Changing a nanobody against a pentatricopeptide repeat protein

The target is a pentatricopeptide repeat-containing protein from Mesangiospermae.

Target sequence: MKEARIALNGYTYNGLIYFLVKSGFDGETMEVYNAMAADGVVPTVRTYSMLMLTFGKRRDTETVVGLLGEMDARGVRPNVYSYTICIRVLGQAGRLEEAYRILCKMKEEGCKPDVVTNTVLIQILCDADQLDDAKDVFWKMKASDQKPDRVTYTTLLDKCGNDGDSRSVSEI

Starting nanobody, numbered sequentially along the chain: QVQLVESGGGLVQVGGSLRLSCVVSGSTFSNGSVGWYRQAPGKRREMVADINLFGIKFYAGSVKGRFTISRDNAKKTSYLQMNNVKPEDTGVYYCRLTGFSSYWGQGTQVTVSS

This is the structural model for those sequences.
């Protein structure tokens, strides 16, 4: 009964955090999170991802990276969504080398980058003026079952055109 | 270069108290979780307490109510206050910083004697 009660409390806490995060009640979210900790209940991967999304929208790069570390400390494995949020936020902050290290960690953990992850990579690489690397990601997407979307094509074509790379424009 | 240095270990009598410190250098301490782990002879290293970047505290069931973790971000230091210690609290206590990467200290010995 004690273990069943702890599991039920965990289910309730995670559901409440999910609702509060989706509703924008950040202060209440943190109060519930503190109560979870006091009861020895660990957030789910979904709950951590929602927290990371919240702080990512605020451009709080350090908190997002810190939450990834907290997942490790709690024994909660990140999923593709979690890693992609970190990559996006690091790239938006101009911290491209750290974004690459997250991508490497993602692959090492057996978490395969999906279309969304690769689209984010192409965007941050283009924004960082790393056109050759962005093209490499694009062609690897085309070589797999991952189909680039129209925004991805437009982003690459605009960057190639601005750089005067007519050869790449023709191939895309 | 990230370094973690534990201090404050030693010999303590059953029912006594001890305060451990972990000083961190070479990192942005405030955006990571700081944890205390212990390893008794012949046993696996286990989490004792952890304090996350928001100041939220987590405890192993075996130490809840007896140990208190805290952090001082200005000093890049974590503290573990160990009260009412028991013989099973004997072991090497390690500090861990988790964030982008995970870092460990060298450990400090705590020995609880009757």
């Amino acid at each position: 009964m004690k273990e069943a009660r702890i599991a039920l409390n965990g289910y309730t806490y995670n559901g409440l955090i999910y609702f509060l995060v989706k509703s924008g009640f950040d202060g209440e979210t943190m109060e519930v999170y503190n109560a979870m900790a006091a009861d020895g209940v660990v957030p789910t991967v979904r709950t951590y991802s929602m927290l990371m999304l919240t702080f990512g929208k605020r451009r709080d790069t350090e908190t997002v990276v810190g939450l990834l570390g907290e997942m490790d400390a709690r024994g909660v494995r990140p999923n593709v969504y979690s890693y992609t949020i970190c990559i996006r936020v690091l790239g938006q902050a101009g911290r491209l080398e750290e974004a690459y290290r997250i991508l490497c960690k993602m692959k090492e953990e057996g978490c395969k980058p999906d279309v969304v992850t690769n689209t984010v990579l192409i965007q941050i690489l283009c924004d960082a003026d790393q056109l050759d690397d962005a093209k490499d990601v694009f062609w690897k997407m085309k070589a797999s079952d991952q189909k680039p979307d129209r925004v991805t094509y437009t982003t690459l074509l605009d960057k190639c055109g601005n750089d005067g790379d007519s050869r790449s424009v023709s191939e895309i | 270069q990230v370094q973690l240095v534990e201090s404050g270990g030693g010999l303590v009598q059953v029912g006594g108290s001890l305060r451990l410190s972990c000083v961190v250098s070479g990192s942005t301490f405030s955006n990571g979780s700081v944890g205390w782990y212990r390893q008794a002879p012949g046993k696996r290293r286990e989490m004792v307490a952890d304090i996350n970047l928001f100041g939220i505290k987590f405890y192993a069931g075996s130490v809840k109510g007896r140990f208190t973790i805290s952090r001082d971000n200005a000093k890049k230091t974590s503290y573990l206050q160990m009260n009412n210690v028991k013989p099973e609290d004997t072991g090497v206590y390690y500090c861990r910083l988790t964030g982008f990467s995970s870092y460990w200290g060298q450990g400090t010995q705590v020995t609880v004697s009757s």

All structures and binding effects here come from computation rather than measurement.

1. The binder's S102, in CDR3, only grazes the target's D72. Does S102Y improve predicted recognition of the target? No, predicted recognition worsens, and the starting design remains the running best. The candidate has no reliable pose, so its contacts cannot explain the decline. A tyrosine ring may be too bulky for this spot.

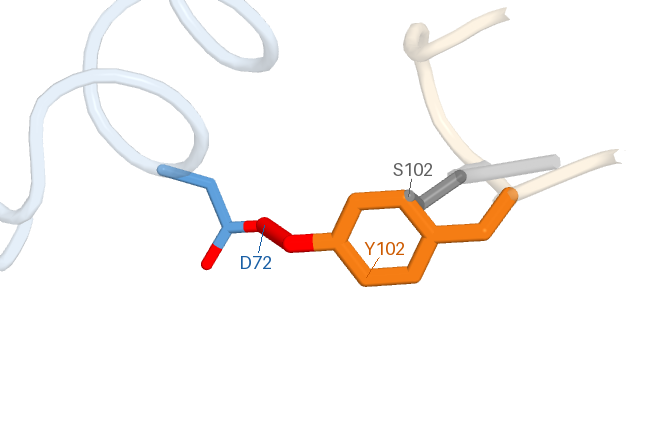
Close-up of S102Y near the target's D72, with the old side chain in gray, the new one in orange and target residues in blue. Dashes in these pictures mark polar contacts in a single prediction; the text goes by what most predictions agree on, which may be fewer bonds.

2. Also in CDR3, the binder's T98 rests against the target's G69 and A73. Is T98E a predicted gain, loss or wash? A large loss, so the running best stands. The model cannot place this candidate with confidence. Glycine and alanine let a partner come close to the helix, and a longer, charged glutamate probably fits poorly there, especially near the target's acidic D72.

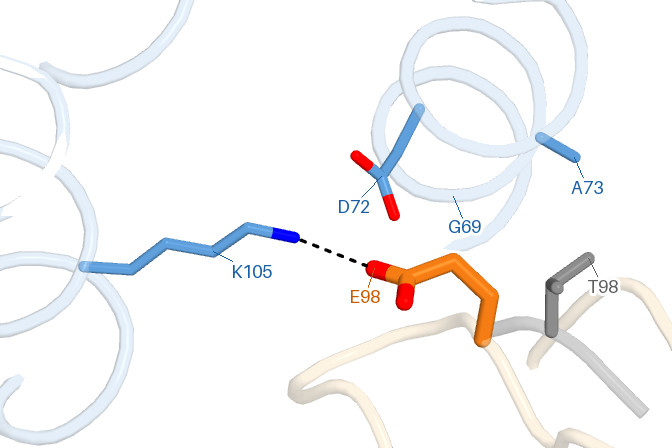
Close-up of T98E with the target's G69, D72, A73 and K105.

3. The binder's F54, in CDR2, nestles among the target's M30, Y33, F55, T63 and L67. Is there any predicted binding benefit from F54E? None. It is a severe liability and is discarded. No dependable pose emerges. The phenylalanine occupies a largely hydrophobic pocket between helices, where glutamate would likely give up the ring's packing and bury a charge.

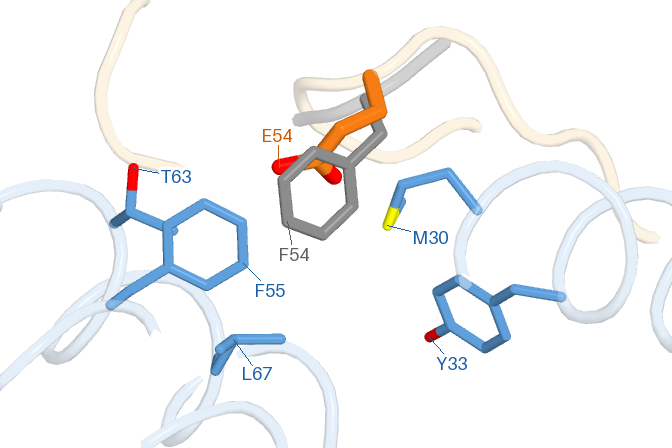
Close-up of F54E, overlaid on the earlier design's pose, with the target's M30, Y33, F55, T63 and L67.

4. This candidate combines T28N and N31H in CDR1 with T98A in CDR3. The binder's T28 has no lasting contact, N31 leans on the target's E62, and T98 lies against the target's G69 and A73. Would dropping this candidate mean missing a better predicted binder? Yes, it is predicted to bind better, and all three changes enter the running best. The binder's N28 hydrogen-bonds to the target's E62, H31 touches both E62 and T63, and A98 just brushes G69. Better polar pairing around the glutamate could explain the gain, but no single change can be credited.

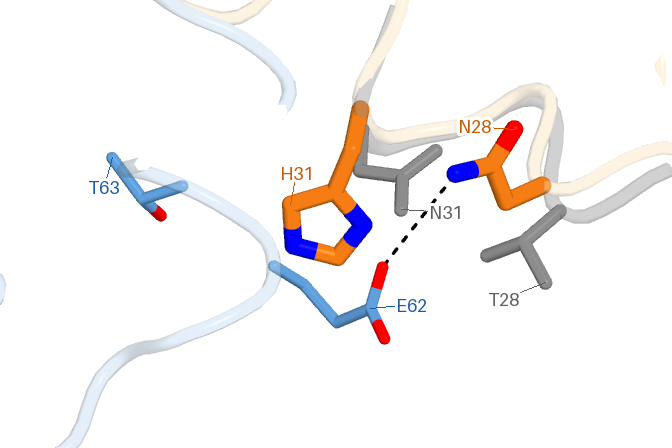
Close-up of N31H and T28N with the target's E62 and T63.

5. In CDR2, the binder's I56 sits against the target's Y33 and N34. Does I56N confer better predicted recognition? Yes, predicted recognition improves greatly, and I56N is carried forward. The new asparagine hydrogen-bonds to the target's N34 and contacts A37, while the binder's A98 settles against the target's G69. The likely reason is that an amide can satisfy the polar side chain of N34, which isoleucine could only cover.

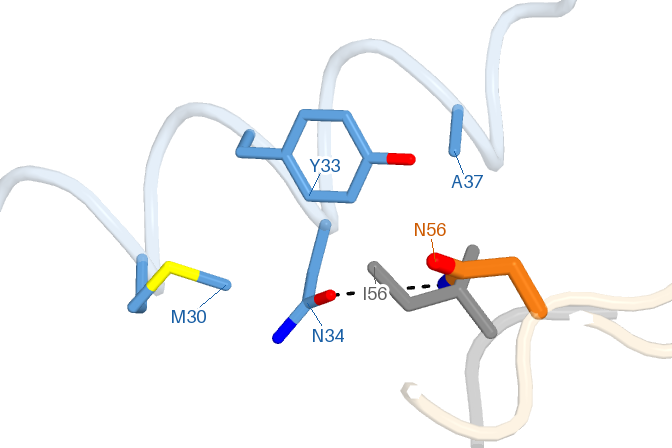
Close-up of I56N with the target's M30, Y33, N34 and A37.

6. The binder's S33, in CDR1, hydrogen-bonds to the target's E70. Does S33T come out as a predicted gain, loss or wash? A gain, and it joins the running best. Threonine keeps the hydrogen bond and adds contact with the target's A73. A close approach between like charges, the binder's D50 and the target's E70, also disappears. The extra methyl group probably fills a little space while the hydroxyl goes on doing its job.

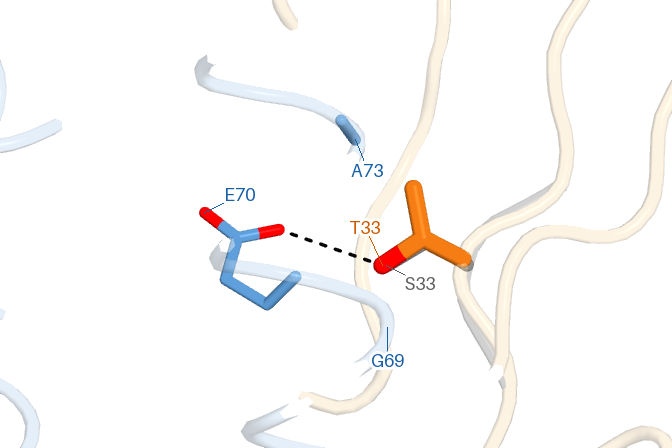
Close-up of S33T with the target's G69, E70 and A73.

7. Here N52T and L53M in CDR2 accompany F100L in CDR3. In the running best, the binder's N52 hydrogen-bonds to the target's Y33 and touches E70, L53 contacts T63 and G66, and F100 lies across R101, I102 and K105. Is any binding benefit predicted? No benefit and no clear harm, so the running best is unchanged. The binder's T52 still touches the target's E70 but lacks the bond to Y33, M53 reaches L67 as well, and L100 shifts onto V65 and E98 while keeping I102. The binder's T33 loses its bond to the target's E70, and F54 loses the target's T63 and L67. New packing may offset these losses, though the individual effects cannot be separated.

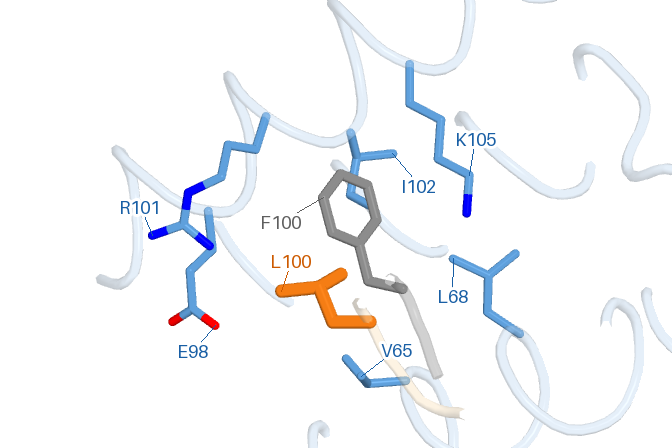
Close-up of F100L with the target's V65, L68, E98, R101, I102 and K105.

8. The binder's K57, in CDR2, makes no consistent contact with the target. Would leaving out K57P mean passing over a stronger predicted binder? No, predicted binding is about the same, and the change is not kept. Proline barely reaches the target's R74, but other contacts shift. The backbone of the binder's N56 hydrogen-bonds to the target's R74, and F100 adds the target's V65 and E98. In exchange, the binder's T33, L53 and F58 lose their links to the target's E70, G66 and R74, respectively. Proline probably reshapes the loop a little, with gains and losses cancelling.

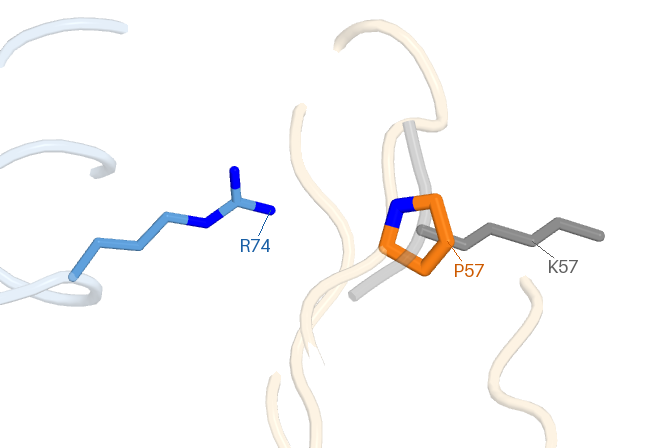
Close-up of K57P beside the target's R74.

9. This candidate carries L53Y, F54E and F100Y. The binder's L53 contacts the target's T63 and G66, F54 fills the hydrophobic pocket, and F100 rests on the target's R101, I102 and K105. Does the set improve predicted recognition? No, predicted recognition is far worse, and none of it is retained. The pose is uncertain. F54E was very damaging alone and could account for this result, so little can be concluded about either tyrosine.

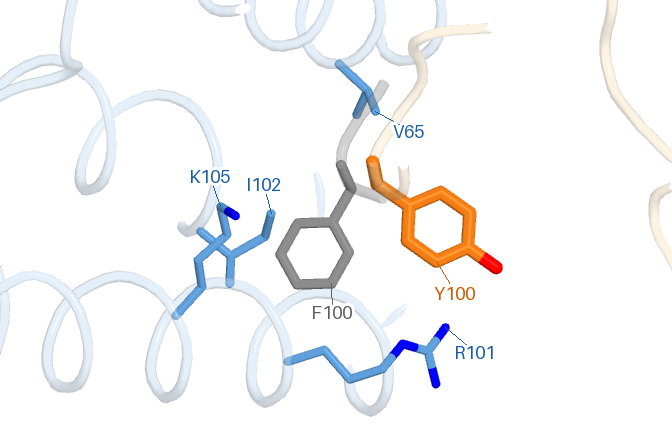
Close-up of F100Y, overlaid on the earlier design's pose, with the target's V65, R101, I102 and K105.

10. F54L and F58R in CDR2 come with R96F in CDR3. The binder's F54 occupies the pocket, F58 lies against the target's A37 and R74, and R96 forms a salt bridge with the target's D72. Is the prediction a gain, loss or wash? A heavy loss, leaving the running best in place. Of the pocket residues, the binder's L54 touches only the target's Y33. The binder's R58 puts positive charge beside the target's R74, and F96 trades the salt bridge for contact with A73. The binder's N56 gains hydrogen bonds to the target's R74, but other contacts slip, including the bond from the binder's T33 to E70. An underfilled pocket, charge repulsion and the missing salt bridge could each contribute.

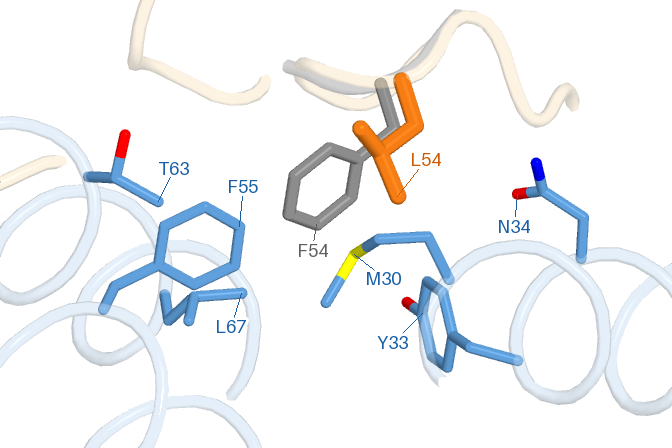
Close-up of F54L with the target's M30, Y33, N34, F55, T63 and L67.

11. F54I, A98G and F100M alter the binder's pocket-filling ring, its alanine against the target's G69, and its ring on the target's R101, I102 and K105. Do they bring any predicted binding benefit? None. Together they are a major liability and are set aside. No trustworthy pose is found. Isoleucine may fill the pocket poorly, glycine may loosen CDR3, and methionine lacks a flat ring face, but the blame cannot be divided.

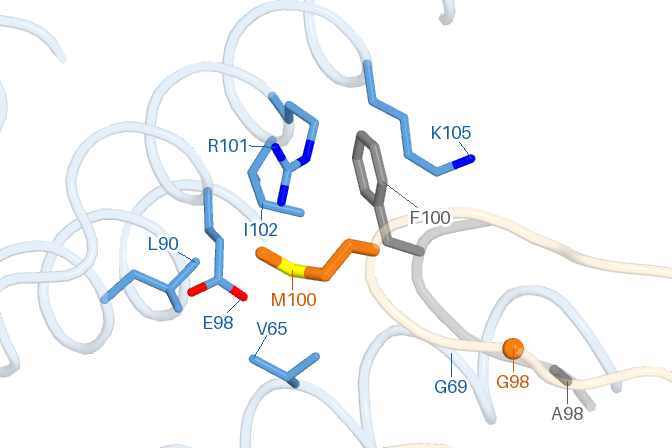
Close-up of F100M and A98G with the target's V65, G69, E98, R101, I102 and K105.

12. This candidate joins F54S, N56R and R96N. The binder's F54 sits in the pocket, N56 bonds to the target's N34 and touches A37, and R96 pairs with the target's D72. Would dropping it mean missing a better predicted binder? No, predicted binding declines sharply, and the running best holds. The model settles on no clear arrangement. Disturbing the pocket, a hydrogen bond and a salt bridge at once plausibly leaves too little to hold the binder in place.

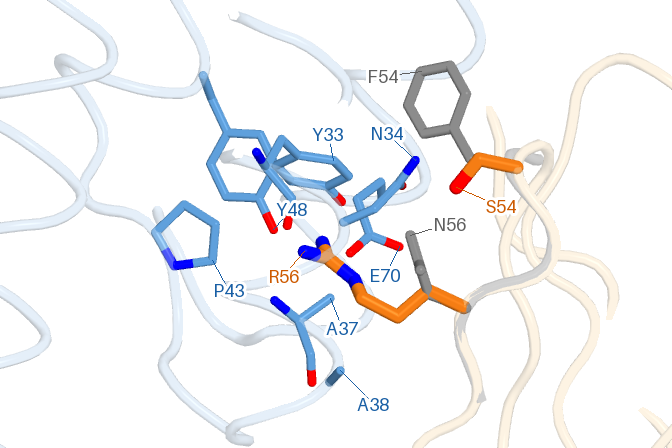
Close-up of F54S and N56R, overlaid on the earlier design's pose, with the target's Y33, N34, A37, A38, P43, Y48 and E70.

13. F54Q alone replaces the binder's ring among the target's M30, Y33, F55, T63 and L67. Does it improve predicted recognition? No, predicted recognition worsens greatly, and F54 stays. The candidate cannot be positioned reliably. Glutamine is neutral, so charge alone is unlikely to explain the earlier result with glutamate. The pocket seems to need a large, nonpolar side chain.

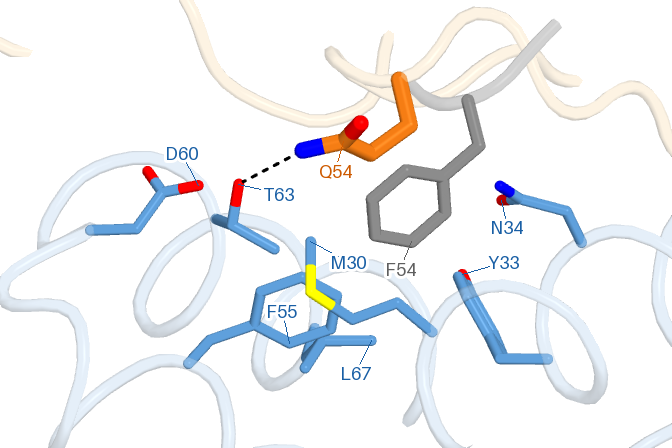
Close-up of F54Q with the target's M30, Y33, N34, F55, D60, T63 and L67.

14. The binder's L53 lies against the target's T63 and G66. Is L53F a predicted gain, loss or wash? A large loss, so leucine is retained. The ring keeps both contacts and adds the target's L67, and the binder's F58 picks up the target's V42. However, the binder's H31 and F54 both lose the target's T63, and T33 loses its bond to E70. A rigid ring may push its neighbours out of position, whereas flexible methionine was tolerated alongside other changes. That explanation is tentative, since candidate 7 lost some of the same contacts without clear harm.

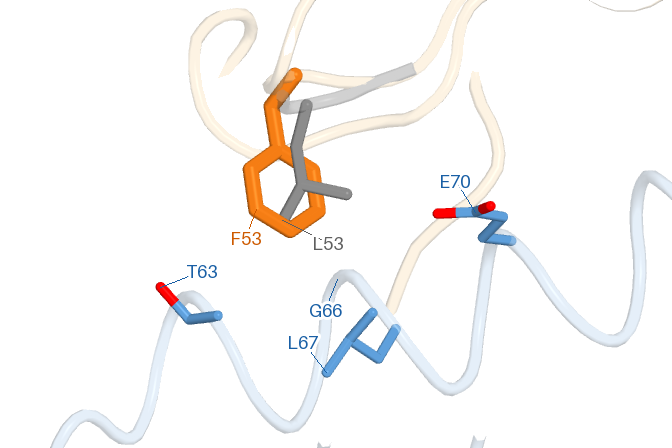
Close-up of L53F with the target's T63, G66, L67 and E70.

15. The binder's N56 hydrogen-bonds to the target's N34 and touches A37. Is any binding benefit predicted from N56L? None. It is a liability, and asparagine remains. Leucine contacts the target's Y33, N34 and A37 but cannot make the hydrogen bond. The binder's T33, L53 and A98 also lose their links to the target's E70, G66 and G69, respectively. Both leucine and isoleucine trail asparagine, which suggests that polar pairing matters more here than hydrophobic contact.

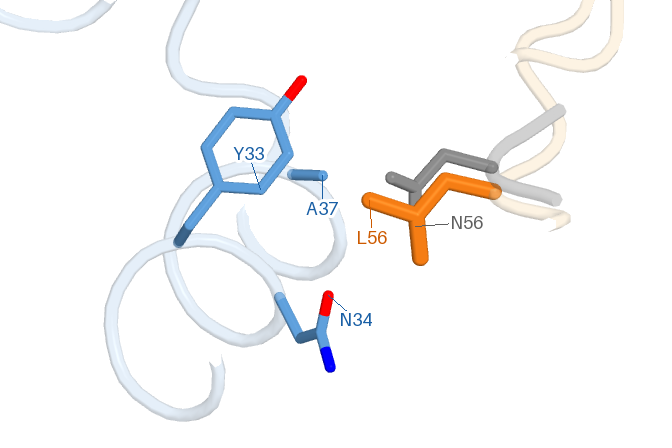
Close-up of N56L with the target's Y33, N34 and A37.

The best design overall is candidate 6, which carries T28N, N31H, S33T, I56N and T98A. It is predicted to bind far better than the start, and its interface is modelled with confidence.

Final sequence: QVQLVESGGGLVQVGGSLRLSCVVSGSNFSHGTVGWYRQAPGKRREMVADINLFGNKFYAGSVKGRFTISRDNAKKTSYLQMNNVKPEDTGVYYCRLAGFSSYWGQGTQVTVSS

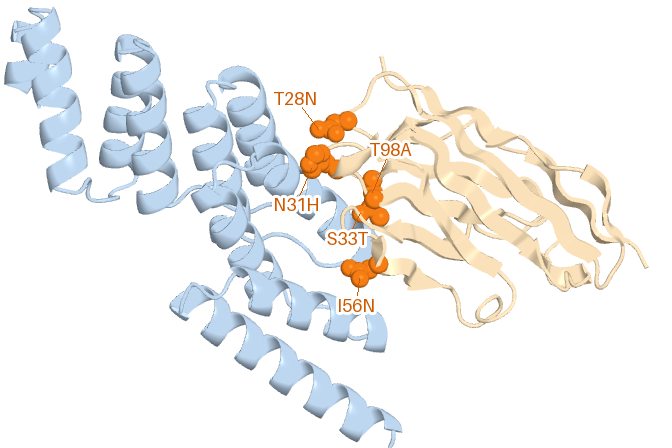
The whole final complex, with the target in pale blue, the binder in pale orange and side chains that differ from the start as orange spheres.

Against this target, the predictions favor phenylalanine at binder position 54, in the pocket formed by the target's M30, Y33, F55, T63 and L67. Every candidate that replaces it fares far worse, although only glutamate and glutamine are tried alone. Around it, they favor a moderately sized aliphatic residue at binder position 53, asparagine at 56 to pair with the target's N34, and threonine at 33 to meet the target's E70 and A73. The binder's N28 and H31 near the target's E62, with a small A98 against G69, are supported as a group.

The best model also keeps salt bridges from the binder's D50 and R96 to the target's R74 and D72, a hydrogen bond from the binder's N52 to the target's Y33, and the binder's F58 and F100 against the target's R74 and R101, respectively. None of these is tested in isolation. The predictions argue against polar side chains at binder position 54, phenylalanine at 53, aliphatic residues at 56, glutamate at 98 and tyrosine at 102.